The target is a DUF2384 domain-containing protein from Gammaproteobacteria, and the sequence used may cover only one domain. The site is a helical patch rich in arginine and lysine, together with its neighboring loops.

Target sequence: MNIGTVYKPKAPVRMSVSLLATLSLPTQPVDAHMRILAGFSSDIVARLSSEIKIDEMTICQWVGISRATYHRKIKDDKKVFSVEHSGKFYMFVKVLDTAIQLFNGDVSAVIQWLQSPARALGGERPLQMLSTPTGVEAVIDLIGQIEHGVIS

Starting 93-residue minibinder: SKKSEEAYLEKGDELQKWLGNDDAFDSVADQVEAIDVEKLSYDEIMARLNELKAKLEALVEKKGGDLEKGFKLVEEYHEAMKEYVLEAFYAAQ

Co-folded model of the target and the binder:
């Protein structure tokens, strides 16, 4: 019910290709907008879970999808997630994809980083920042700053 | 417990089916599960659940039709969510 618990992956997970590409999600903003409006298929959370080795309910908790909603969506493959949930899911995956590239494909390190307080975020954990659009912007900016050697 | 979780899910499904495929219902379910049982007091939790019940009742009125059945489904779901949330609250103490 809250994000206070630190999750540690059971084994190292590395990716050699883009997470967005692996999930068949667009990188272009206009295409992403249209896909979000259409709503992501009910299996998208399970597919992400398989790729990053984080259980489905933890992912739902991180993006704000209730157990009740998830349970109903996965029972019917004709259902899609709402625009709100699809948007939150996409932004979460985009943050992951960007951070994984910074960490040279080391998914486990990204998951640890998301849960660690960051001085550039005023002591907040990147994962906690993802609850608001401005927080997402701040995390993406931080990743860009680290990539270009502005801060660590 | 499994029993309270199953009742919560089942009663939610029954109400949602009666209301139809309504994103507003899903928003209420998200808010129930976002209740921070580790930080909120019993009274704050009950106030939150009563507010959510009122939102569900408004959805029933907006849907129209057999209001007696709609309000009964809201009562059943509200009782199941209270049991589910309060079990989590007492387990966290």
């Amino acid at each position: 019910m809250n994000i206070g618990t630190v999750y540690k992956p059971k084994a190292p997970v590395r990716m050699s290709v883009s997470l967005l590409a692996t999930l068949s999600l667009p990188t272009q903003p206009v295409d992403a907008h249209m896909r979000i409006l259409a709503g992501f298929s009910s299996d998208i959370v399970a597919r992400l879970s398989s790729e990053i080795k984080i259980d489905e309910m933890t992912i739902c908790q991180w993006v704000g999808i209730s157990r009740a909603t998830y349970h109903r969506k996965i029972k019917d493959d004709k259902k899609v997630f709402s625009v709100e949930h699809s948007g939150k899911f996409y932004m979460f995956v985009k943050v992951l994809d960007t951070a994984i590239q910074l960490f040279n494909g080391d998914v486990s390190a990204v998951i640890q980083w998301l849960q660690s307080p960051a001085r550039a975020l005023g002591g907040e954990r990147p994962l906690q920042m993802l609850s608001t659009p401005t927080g997402v912007e701040a995390v993406i900016d931080l990743i860009g700053q680290i990539e270009h050697g502005v801060i660590s | 417990s499994k029993k309270s979780e199953e009742a919560y899910l089942e009663k939610g499904d029954e109400l949602q089916k009666w209301l139809g495929n309504d994103d507003a219902f899903d928003s209420v379910a998200d808010q129930v599960e976002a209740i921070d049982v580790e930080k909120l007091s019993y009274d704050e939790i009950m106030a939150r659940l009563n507010e959510l019940k009122a939102k569900l009742e408004a959805l029933v009125e907006k849907k129209g039709g057999d209001l007696e059945k709609g309000f009964k489904l809201v009562e059943e779901y509200h009782e199941a969510m209270k049991e589910y949330v309060l079990e989590a609250f007492y387990a966290a103490q």

The binder's first two helices face the target around S66, R67, A68, T69, H71, R72, K73, K75 and H85. All structures are modeled, so every effect on binding is a prediction rather than a measurement. Mutations are always in the binder, and each round builds on, and is compared with, the best design so far.

## Round 1: E33I, D36S

Binder E33, in helix 2, rests against target S66 and R67 and hydrogen-bonds to the backbone of R67 and A68. Binder loop residue D36 hydrogen-bonds to target N2. The two mutations push predicted binding downward and are dropped. The variant cannot be placed reliably, but isoleucine's side chain cannot accept hydrogen bonds, a plausible cost.

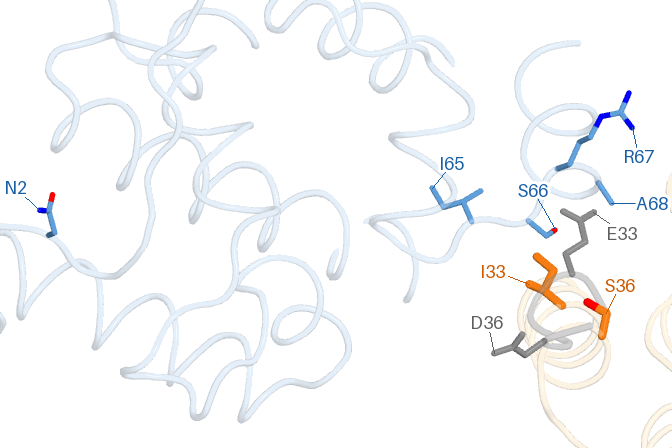
E33I and D36S with target N2 and I65 to A68, showing old side chains in gray, new ones in orange and target residues in blue. Dashes in these pictures mark polar contacts in a single prediction; some don't hold up in repeat predictions, and the text doesn't count them.

## Round 2: D26M, A29G, E33D, D36E

Alongside E33 and D36, two more helix 2 residues change. D26 touches target T69 and forms salt bridges with R72 and K73, while A29 grazes target S66, A68 and T69. Predicted binding under these mutations is impaired, and they are discarded. The new contacts are uncertain. Methionine removes a complementary charge, and glycine may loosen the helix.

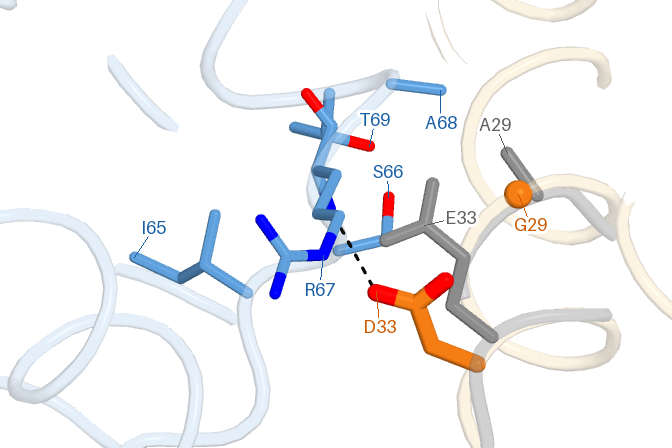
E33D and A29G with target I65 to T69.

## Round 3: L9V, F25W

Binder L9, in helix 1, lies against target R67, A68 and H71, and F25, in helix 2, against target R72. Computed affinity after these mutations stands below that of the starting design, which is retained. No dependable pose emerges. Valine's shorter reach or tryptophan's bulk could spoil the fit.

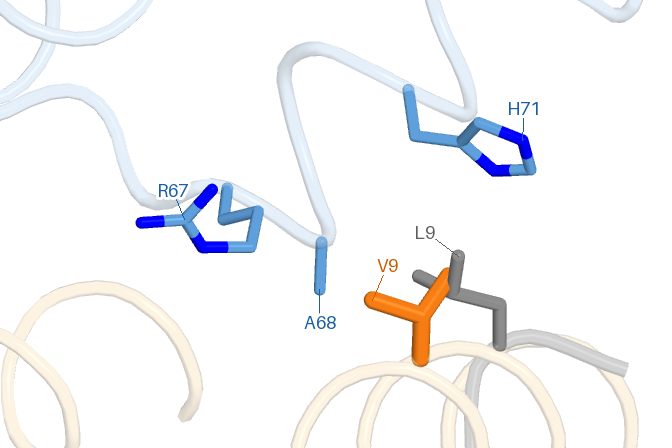
L9V with target R67, A68 and H71.

## Round 4: D13E, E33D

D13E lengthens the helix 1 acid paired with target K75, and E33D shortens the one bonded to the target backbone. The modeled complex is essentially unaffected, so the starting design stays. E13 keeps the salt bridge, while D33 still touches target S66 and bonds to the R67 backbone, though no longer to A68. Keeping both carboxylates probably explains the tolerance.

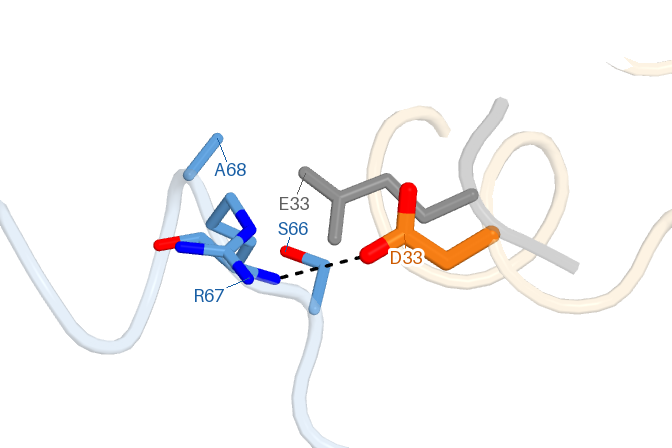
E33D with target S66, R67 and A68.

## Round 5: L9Y, Q16E

Both positions lie in helix 1, where L9 meets target R67, A68 and H71 and Q16 leans on target R72. The pair pushes predicted binding upward and is carried forward.

Y9 keeps the packing against target A68 and H71 and hydrogen-bonds to R67. E16 stays on target R72 and adds a salt bridge to K79, and binder D23 now touches target S82. Both new side chains add polar contacts suited to a basic surface, so either could account for the gain.

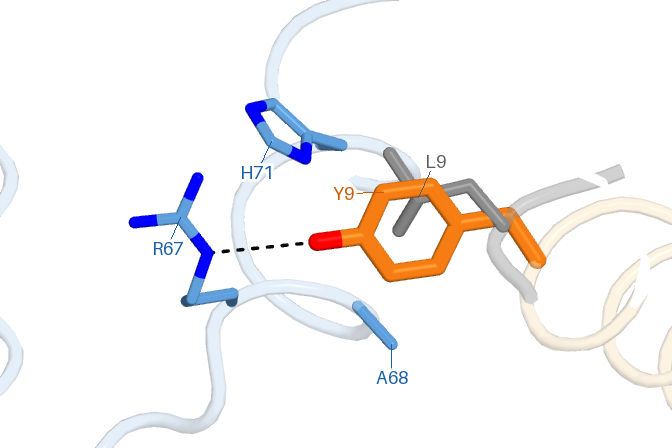
L9Y with target R67, A68 and H71.

## Round 6: D13E, D26Q, A29G, E33W

Binder D13 pairs with target K75 and D26 with target R72 and K73, while A29 skims the surface and E33 holds the target backbone. Predicted binding under this set is severely impaired, and it is dropped. With no trustworthy pose, the cause is unresolved, although losing two interacting carboxylates and introducing a bulky tryptophan are likely contributors.

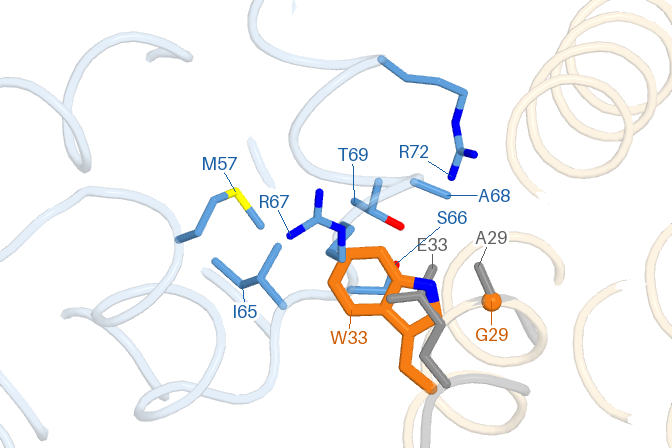
E33W and A29G, overlaid on the earlier design's pose, with target residues including S66 to T69 and R72.

## Round 7: D23Q, A29Q, D30H, E33D

Along helix 2, D23 touches target S82, A29 sits near target T69, D30 hydrogen-bonds to target S66 and H85, and E33 bonds to the target backbone. Expected affinity after these mutations stands far below that of the best design so far, and none is kept. The binding geometry is unclear. Removing two acids may weaken attraction, and larger residues at 29 and 30 may crowd the interface.

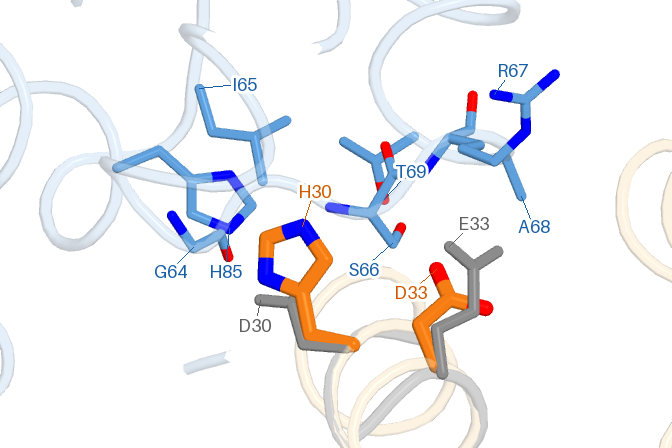
E33D and D30H, overlaid on the earlier design's pose, with target G64 to T69 and H85.

## Round 8: E68A, Y84F

Binder E68 and Y84 belong to helix 4, and neither consistently touches the target. When the mutations are modeled, the complex is destabilized, so both are discarded. The pose is uncertain, and contacts do not explain the loss. An effect on the binder's own fold is possible.

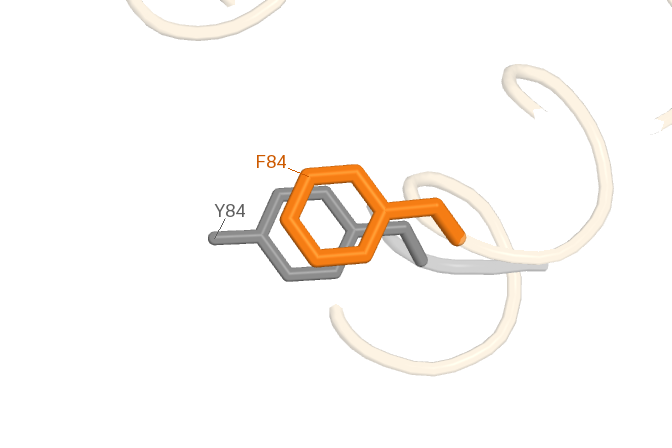
Y84F, with no target residue close enough to be drawn.

## Round 9: E16N, Y84F

Y84F now accompanies a mutation of E16, which rests on target R72 and pairs with K79. Together they push predicted binding downward and are not retained. The variant has no reliable placement. Asparagine cannot form the salt bridge, but Y84F also appears in the previous loss and may be responsible.

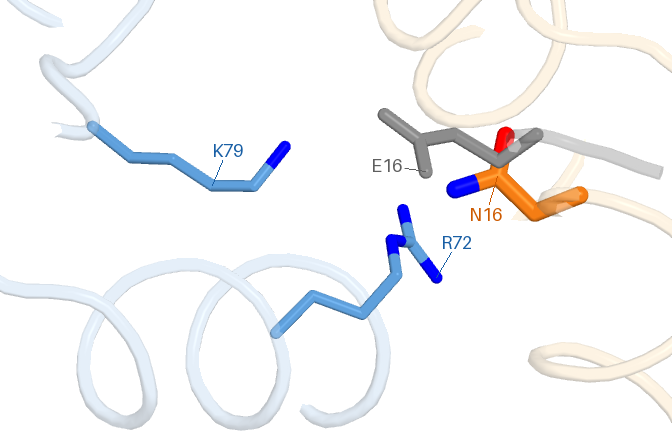
E16N with target R72 and K79.

## Round 10: D13F, E16R, D22A, D26H

Between them, binder D13, E16 and D26 form salt bridges with target K75, K79, R72 and K73. Binder loop residue D22 has no persistent contact. Computed binding under these mutations is greatly impaired, and the set is dropped. New contacts cannot be assigned, but removing four acids and adding an arginine probably erodes the charge match with this basic site.

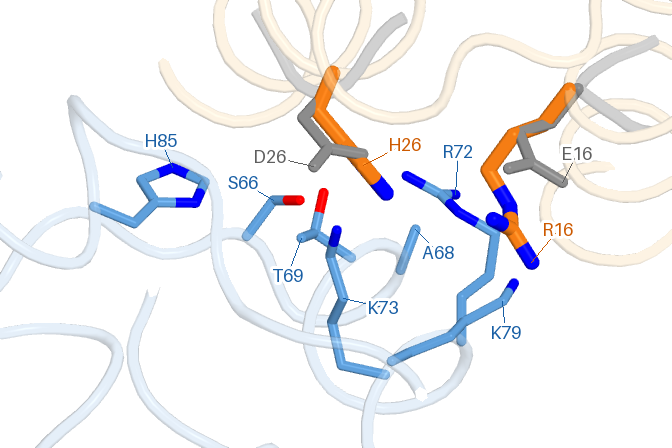
D26H and E16R, overlaid on the earlier design's pose, with target residues including T69, R72, K73 and K79.

## Round 11: E14A, E16N, F25L, K69E

Binder E16 and F25 both lie against target R72, and E16 also pairs with target K79. Binder E14 (helix 1) and K69 (helix 4) make no lasting target contact. Predicted affinity after these mutations stands far above that of the best design so far, and all four are carried forward.

N16 still touches target R72 but lacks the salt bridge, and L25 has no steady contact. Binder D22 gains a salt bridge and a backbone hydrogen bond with target R72, and Y9 now packs against target R67. Meanwhile, D26 loses its packing on target T69 and its bridge to K73, and D30 loses a hydrogen bond to target S66. The smaller leucine may let R72 settle against the binder's loop, but no mutation can be credited alone.

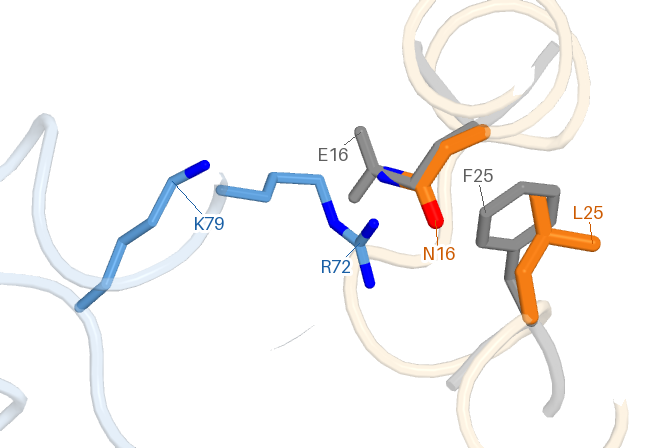
E16N and F25L with target R72 and K79.

## Round 12: Y8L, D26E

Binder Y8, in helix 1, covers target A68. D26 now hydrogen-bonds to target T69 and S82, pairs with R72 and touches H85. With both mutations, the modeled complex is strongly destabilized, and neither is kept.

L8 makes no steady contact. E26 keeps target S82 and H85 but loses T69 and R72 and approaches the like charge of target E84. Binder N16 and D23 also lose packing. The longer acid appears to overshoot its partners, while leucine may fall short.

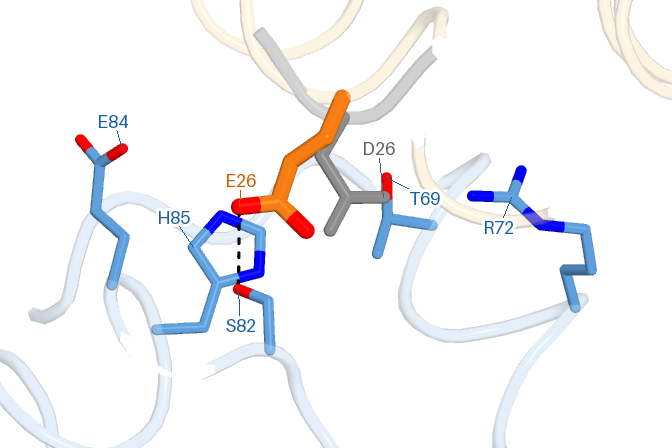
D26E with target T69, R72, S82, E84 and H85.

## Round 13: Y8F, D13N

Y8F removes the hydroxyl from the ring on target A68, and D13N neutralizes the partner of target K75. These mutations push predicted binding sharply downward and are discarded. F8 only brushes target A68, N13 only brushes target R72, and N16 slips off that arginine. The lost salt bridge and looser packing may both matter.

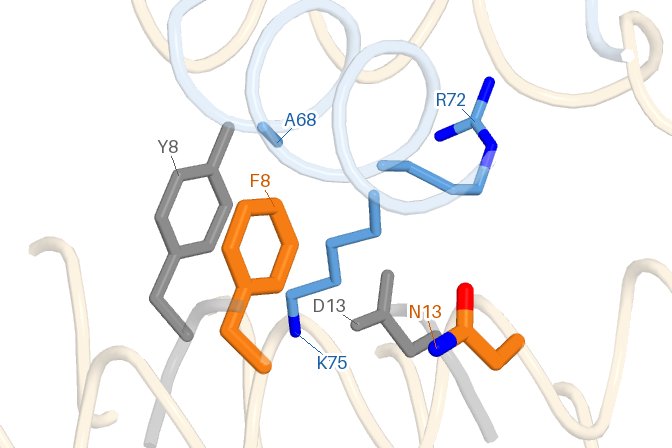
D13N and Y8F with target A68, R72 and K75.

## Round 14: D22E, D26A

Binder D22 forms salt bridges with target R72, K73 and K79, while D26 engages target T69, R72, S82 and H85. Expected binding under the two mutations is heavily impaired, and they are dropped. E22 keeps the lysine bridges and the backbone hydrogen bond, but A26 scarcely reaches target T69 and H85. Neither position now forms a salt bridge with target R72, a likely source of the loss.

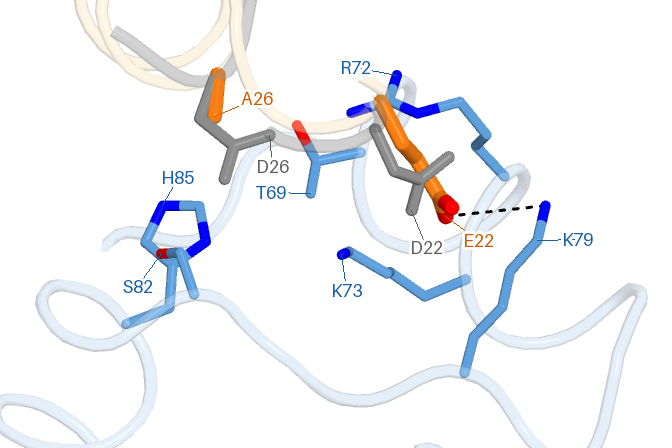
D22E and D26A with target T69, R72, K73, K79, S82 and H85.

## Round 15: Y8F, D13L

Y8F again alters the ring on target A68, while D13L makes the partner of target K75 hydrophobic. Computed affinity stands far below that of the best design so far, which is retained. L13 rests on target R72 and F8 loses steady contact. Binder N16 releases target R72, and D26 loses its bond to target S82. The added nonpolar contact apparently cannot offset these losses.

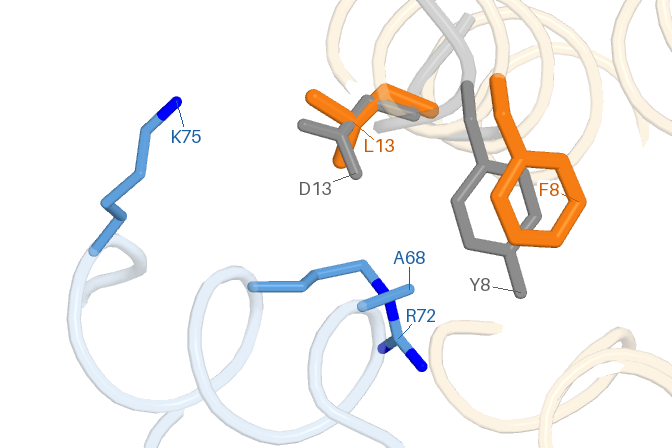
D13L and Y8F with target A68, R72 and K75.

## Round 16: D13Y, A29Y

Tyrosines replace D13, which pairs with target K75, and A29, which grazes target S66, A68 and T69. When they are modeled, the complex is greatly destabilized, and both are discarded. Y13 lies against target R72, K75 and D76 and hydrogen-bonds to D76, while Y29 meets target A68 and T69. These contacts seem not to repay the loss of the K75 salt bridge and of the bond from binder D26 to target S82.

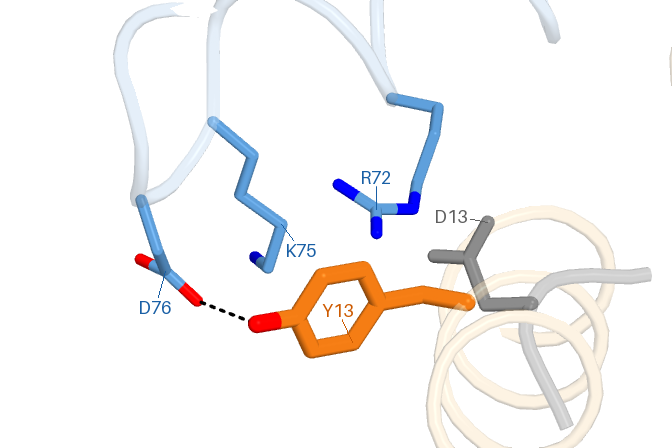
D13Y with target R72, K75 and D76.

## Final design and target preferences

The best design overall comes from round 11. It carries L9Y, E14A, Q16N, F25L and K69E, has a confidently modeled interface and is predicted to bind far better than the start.

Final sequence: SKKSEEAYYEKGDALNKWLGNDDALDSVADQVEAIDVEKLSYDEIMARLNELKAKLEALVEKKGGDLEEGFKLVEEYHEAMKEYVLEAFYAAQ

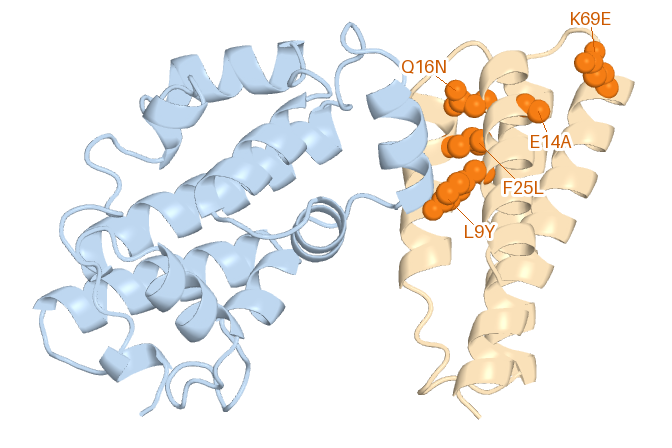
The final complex, with the target in pale blue, the binder in pale orange and side chains that differ from the start as orange spheres.

The predictions favor precisely placed acids facing the target's basic residues: binder D13 against target K75, D22 against target R72, K73 and K79, D23 against target K73, and D26 against target R72. Binder D30 and E33 add hydrogen bonds to the target backbone from S66 to A68. Tyrosines at binder positions 8 and 9 cover target R67, A68 and H71, and a neutral polar residue suffices at 16 in the final combination.

Changes in acid length appear tolerated at 13 and 33, whereas the models favor keeping aspartate at 22 and 26. They disfavor variants that neutralize D13, D26, D30 or E33, replace Y8, or put glycine or a bulky residue at 29. Because every round combines mutations, these preferences are inferences, but they consistently favor preserving this charged network over trading it for more nonpolar contact.